Scientist: What surface does this minibinder cover on the putative bacterial regulatory protein J6B35_06310?

The target sequence: MKLVNIGFGNLINADRVVAVISPESAPAKRMIQECKERAQLIDATHGRKTKGVIITDSDNVVLSFLTAEQLLARFNDQKGGQGFGFEE

The starting binder: GLSIKQLKRKIKENTLILQFAIKNFIKAEDNFAASGSQRDAKRIRINRYLIPASIKIIKNLKIMLKEAES

The predicted pose of the binder on its target:
Amino acid sequence: MKLVNIGFGNLINADRVVAVISPESAPAKRMIQECKERAQLIDATHGRKTKGVIITDSDNVVLSFLTAEQLLARFNDQKGGQGFGFEE
Amino acid sequence: GLSIKQLKRKIKENTLILQFAIKNFIKAEDNFAASGSQRDAKRIRINRYLIPASIKIIKNLKIMLKEAES
């Protein structure tokens, strides 16, 4: 199990992540709306602007203030990158 | 309108999004062939949708960048 901070100390199991997408994209807007209607949207932004959208292999979609690039760097770092400046 | 710098940044980010989706799709296909699990089937279904959508987004951004640079 690989726990990754997706902002504000919120931890997600990187092994359960299926995709990361930009919140402004049409796929993201559609998936966010569908999950909101089904009470399956997890808002981890702490009121900040959503900059990244995490699709999990459960029924949940997770919103983060980190960009998709920042999230992907954190998820990919577990396989051969170096550690990032955690707690930013 | 988006600036050239913003368009280049969006293309980079969407390329990373696409690469991750492709990696997870291939991994899920390999795992599903062995297991038949519903979790892997969901990963395949999601990324079968997202991969062509991401390709389209990147294509459109590259057109916008070319127009902005001309």

Colleague: Two binder helices cover a hydrophobic target strand, Val18 to Ile21, with neighboring helices and an acidic loop carrying Asp57 and Asp59. The structures are modeled, so every binding effect is a prediction, not a measurement.

Scientist: The first candidate swaps binder lysine 27 to glutamate and alanine 53 to glutamate. Lys27, in helix 1, has no lasting target contact; Ala53, in helix 2, grazes target Pro27. Say whether this raises predicted binding.

Colleague: It does, and this becomes the reference, the design we build on and compare against. Glu53 rests against Pro27, while Glu27 has no steady partner. The added packing may help, but neither swap is isolated.

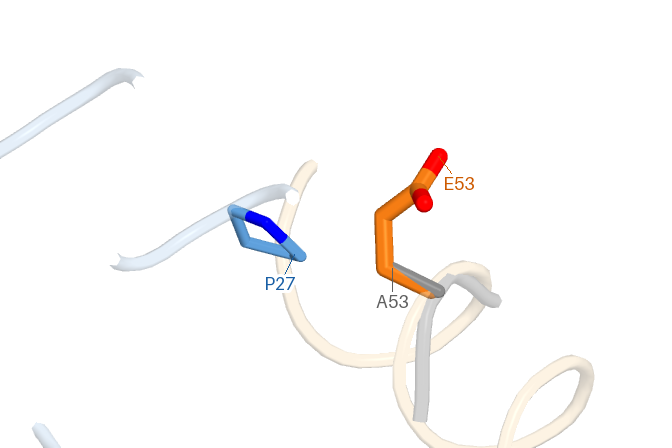
Alanine 53 to glutamate beside target Pro27, with the old side chain gray, the new orange and target residues blue. Only one of the repeated predictions is pictured each time, with dashes for its possible hydrogen bonds; some don't hold up in repeat predictions, and the text doesn't count them.

Scientist: Binder Tyr49 also leans on target Pro27. With tyrosine 49 to asparagine, is the candidate predicted to bind less well than the reference?

Colleague: Yes, far less well. Asn49 holds no steady contact, probably being too short and polar to cover the proline.

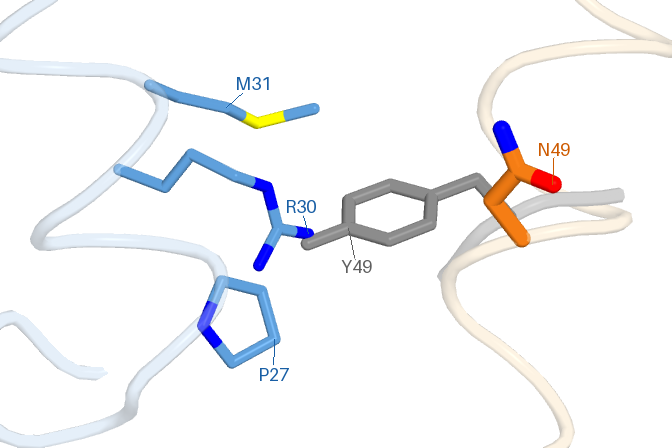
Tyrosine 49 to asparagine near target Pro27, Arg30 and Met31.

Scientist: Binder Ile17 nestles against target Val20, Ile21 and Ala68, and Arg39 forms a salt bridge with target Asp57. Classify isoleucine 17 to alanine plus arginine 39 to glutamate.

Colleague: Strongly affinity-reducing, as modeled, with no reliable bound arrangement. Lost hydrophobic bulk and an acid facing Asp57 could both contribute.

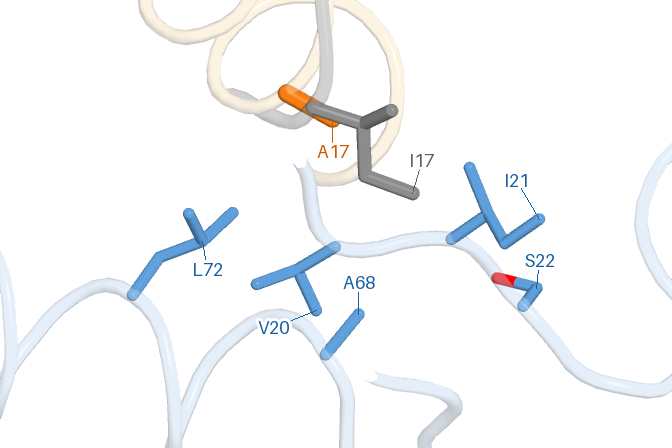
Isoleucine 17 to alanine, overlaid on the earlier pose, near target Val20, Ile21 and Ala68.

Scientist: Gly36 sits in a binder loop without a steady target partner. Would glycine 36 to proline be a gain or a loss?

Colleague: Neither one, by prediction, so the reference stays. Proline also sits clear of the target, and the loop seems to tolerate its rigidity.

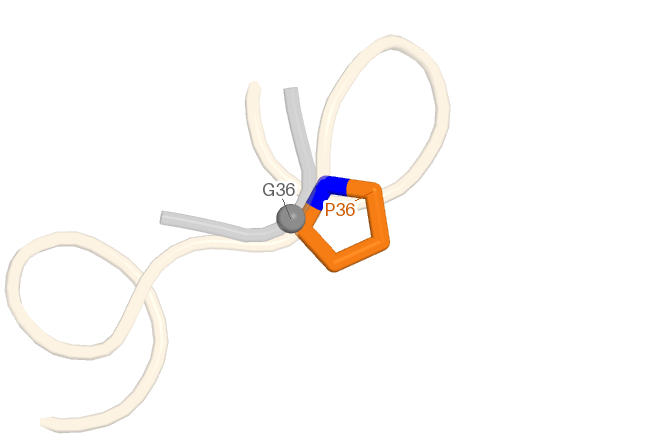
Glycine 36 to proline, with no target residue close enough to draw.

Scientist: Binder Leu16 lies against target Glu69, and Arg39 touches target Asp15, Arg16 and Asp57. Say whether leucine 16 to lysine with arginine 39 to glutamate raises binding.

Colleague: It doesn't; predicted binding falls sharply, and no dependable pose emerges. Repulsion between Glu39 and Asp57 is again plausible, but Lys16 may share the blame.

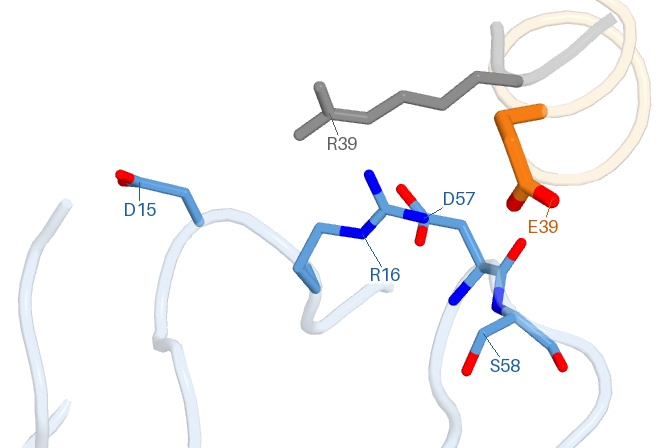
Arginine 39 to glutamate, overlaid on the earlier pose, near target Asp15, Arg16 and Asp57.

Scientist: Take isoleucine 17 to leucine, against target Val20, Ile21 and Ala68, with glutamate 53 to lysine, against target Pro27. Does this candidate bind less well?

Colleague: Yes, much less well in the model. Both keep those partners, and Leu17 adds target Leu72, but the binder shifts and its Lys10 loses a salt bridge to target Glu24. Altered branching or reversed charge could be responsible.

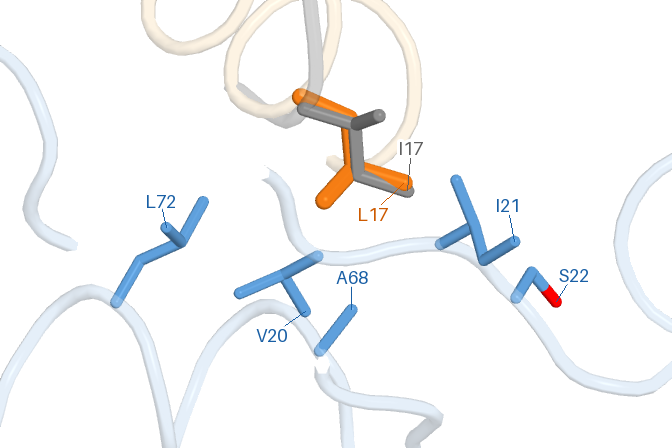
Isoleucine 17 to leucine among target Val20, Ile21, Ala68 and Leu72.

Scientist: Binder Leu50 sits against target Ile21 and Pro27. How would you classify leucine 50 to serine?

Colleague: Severely affinity-reducing, by prediction. The binder finds no convincing placement, suggesting that a small polar side chain cannot cover this greasy patch.

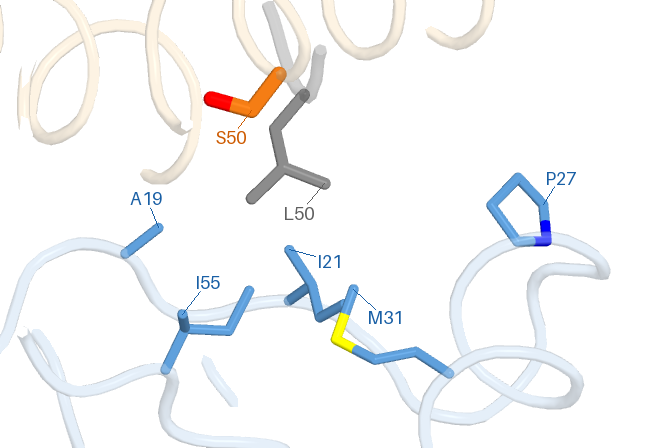
Leucine 50 to serine near target Ile21, Pro27 and Met31.

Scientist: At that same patch, would leucine 50 to isoleucine be a gain or a loss?

Colleague: Neither; computed binding is about level, and we keep leucine. Isoleucine still reaches Ile21 and Pro27, so similar hydrophobic bulk appears sufficient.

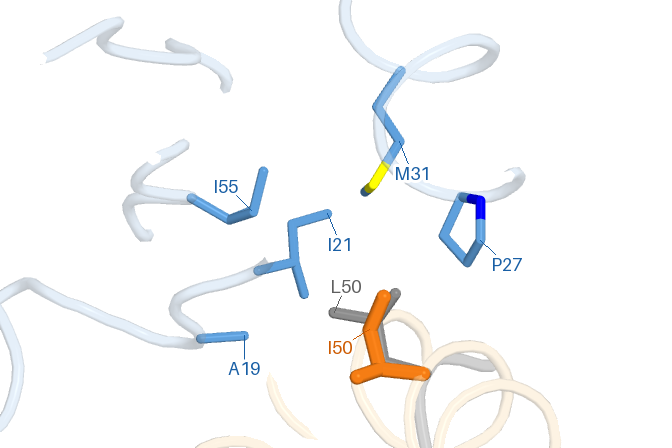
Leucine 50 to isoleucine near target Ile21, Pro27 and Met31.

Scientist: In helix 2, Tyr49 covers target Pro27 and Ile57 just brushes target Ser25. Say whether tyrosine 49 to phenylalanine with isoleucine 57 to leucine raises binding.

Colleague: It doesn't; it lowers predicted binding. Phe49 meets target Pro27 and Met31, Leu57 has no stable contact, and binder Glu13 loses a hydrogen bond to target Ser22. These contacts don't clearly explain the drop.

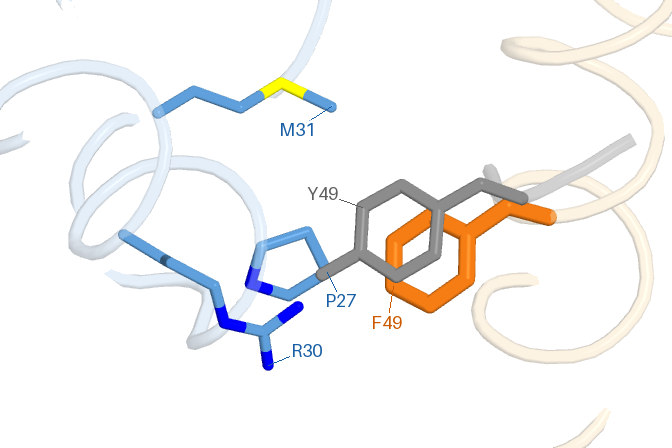
Tyrosine 49 to phenylalanine beside target Pro27, Arg30 and Met31.

Scientist: Binder Asn47, in helix 2, hydrogen-bonds to the backbone of target Val18. Does the asparagine 47 to leucine candidate bind less well?

Colleague: No, it is predicted to bind better, and becomes the reference, keeping both earlier glutamates. Leu47 trades the hydrogen bond for packing against Val18. Covering valine with a nonpolar group probably pays more than burying an amide, which must shed water.

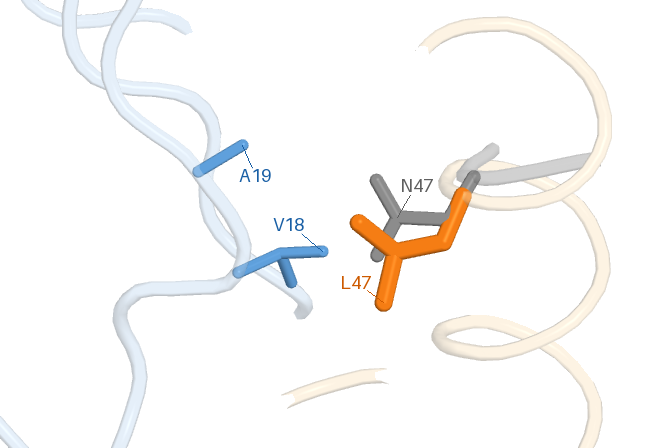
Asparagine 47 to leucine beside target Val18 and Ala19.

Scientist: Binder Ile17 still touches target Val20, Ile21 and Ala68. Classify isoleucine 17 to tryptophan.

Colleague: Heavily affinity-reducing in the model. Tryptophan keeps Ile21 but exchanges Val20 and Ala68 for target Phe84, Gly85 and Phe86. Its rings seem too large for the original niche.

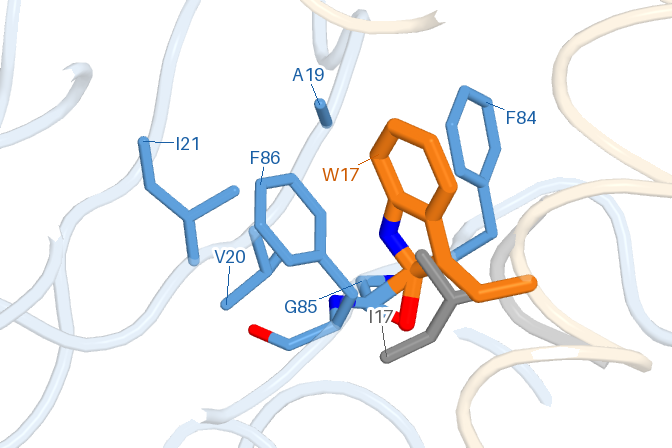
Isoleucine 17 to tryptophan, with the old binder overlaid on the new pose, near target Ile21, Phe84 and Phe86.

Scientist: Binder Tyr49 now contacts target Pro27 and Met31. Would tyrosine 49 to phenylalanine alone be a gain or a loss?

Colleague: Neither is predicted, so tyrosine stays. Phenylalanine retains Pro27, suggesting the ring matters more than the hydroxyl. That casts suspicion on Leu57 in the earlier pair, although the reference has since changed.

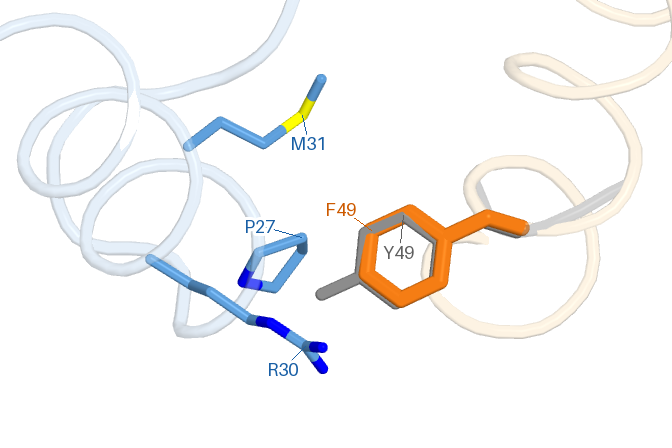
Tyrosine 49 to phenylalanine near target Pro27, Arg30 and Met31.

Scientist: Binder Arg43 touches target Val18, bonds to Val17's backbone and salt-bridges Asp57, while Ile17 fills its hydrophobic niche. Say whether isoleucine 17 to asparagine with arginine 43 to glutamine raises binding.

Colleague: It doesn't; expected binding drops steeply. Asn17 hydrogen-bonds to target Val20's backbone, and Gln43 to Asp57. These bonds probably cannot replace the lost packing and charge pairing, though each swap's share is unknown.

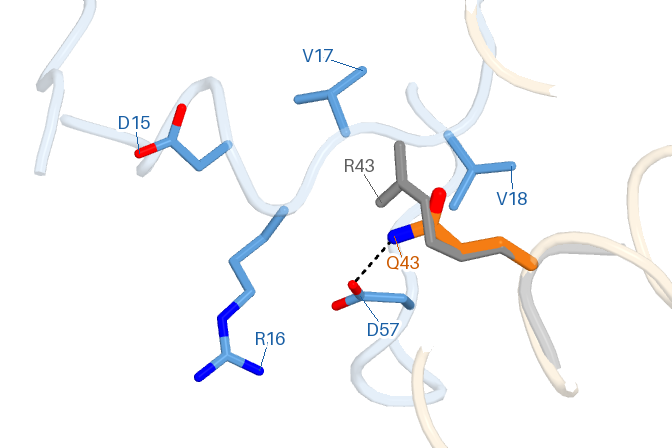
Arginine 43 to glutamine near target Val17, Val18 and Asp57.

Scientist: Binder Glu13, in helix 1, touches target Ala68 and bonds to its backbone. Does glutamate 13 to arginine weaken binding?

Colleague: No, it is predicted to bind about as well, and the reference stands. Arg13 gains a salt bridge to target Glu69 while binder Lys12 loses its own, so the effects may cancel.

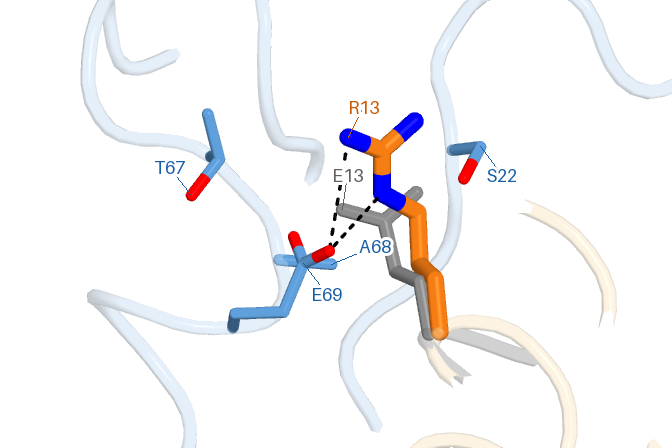
Glutamate 13 to arginine beside target Ala68 and Glu69.

Scientist: Binder Leu16 meets target Glu69, and Phe20 lies among target Val17, Ala19, Leu72 and Phe75. Classify leucine 16 to glutamate with phenylalanine 20 to glutamate.

Colleague: Greatly affinity-reducing, as computed. Neither glutamate holds a contact, and the binder moves. One would face an acid and the other a nonpolar surface, so both are plausible causes.

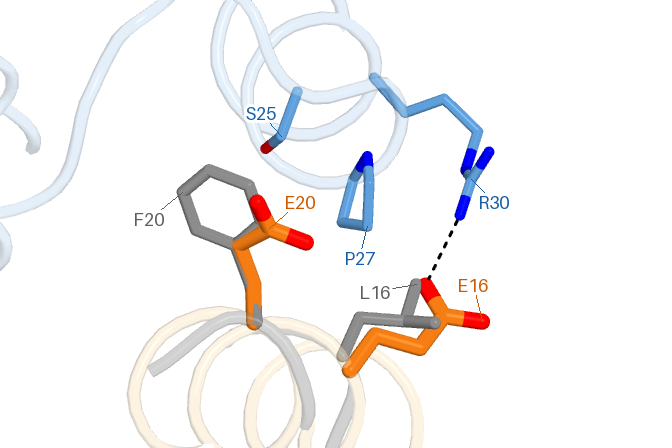
Leucine 16 to glutamate and phenylalanine 20 to glutamate, with the old binder overlaid on the new pose, near target Ser25, Pro27 and Arg30.

Scientist: With Phe20 in that cluster and binder Ile46 against target Val18, would phenylalanine 20 to methionine plus isoleucine 46 to tyrosine be a gain or a loss?

Colleague: A large predicted loss, leaving no trustworthy pose. Methionine may underfill the cluster, or tyrosine may crowd the strand.

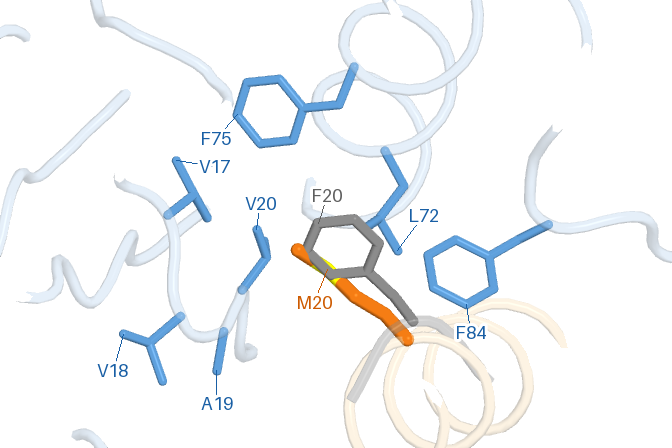
Phenylalanine 20 to methionine among target Val17, Ala19, Leu72 and Phe75.

Scientist: Which design comes out best overall?

Colleague: The one combining lysine 27 to glutamate, alanine 53 to glutamate and asparagine 47 to leucine, predicted to bind far better than the start.

Its sequence: GLSIKQLKRKIKENTLILQFAIKNFIEAEDNFAASGSQRDAKRIRILRYLIPESIKIIKNLKIMLKEAES

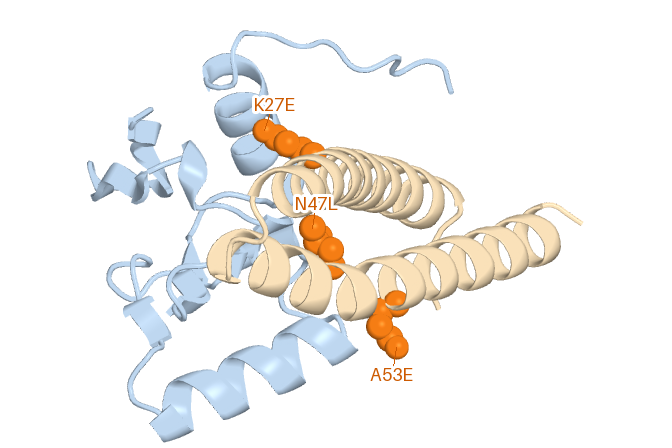
The final complex, with the target pale blue, the binder pale orange and side chains that differ from the start as orange spheres.

Scientist: So what does this target want from a binder?

Colleague: The predictions favor a closely fitted hydrophobic center: binder Ile17 against target Val20, Ile21 and Ala68, Phe20 beside target Leu72 and Phe75, and Ile46 and Leu47 over target Val18. Near target Pro27, they favor an aromatic ring at binder position 49 and leucine or isoleucine at 50, perhaps helped by Glu53. Binder Arg39, Lys42 and Arg43 complement the target's acidic loop, though support for the arginines, as for Phe20 and Ile46, comes from paired swaps, and for Lys42 from contacts alone. The predictions argue against small polar residues at 49 or 50, tryptophan at 17 and, less certainly, acids facing the target's carboxylates or hydrophobic center.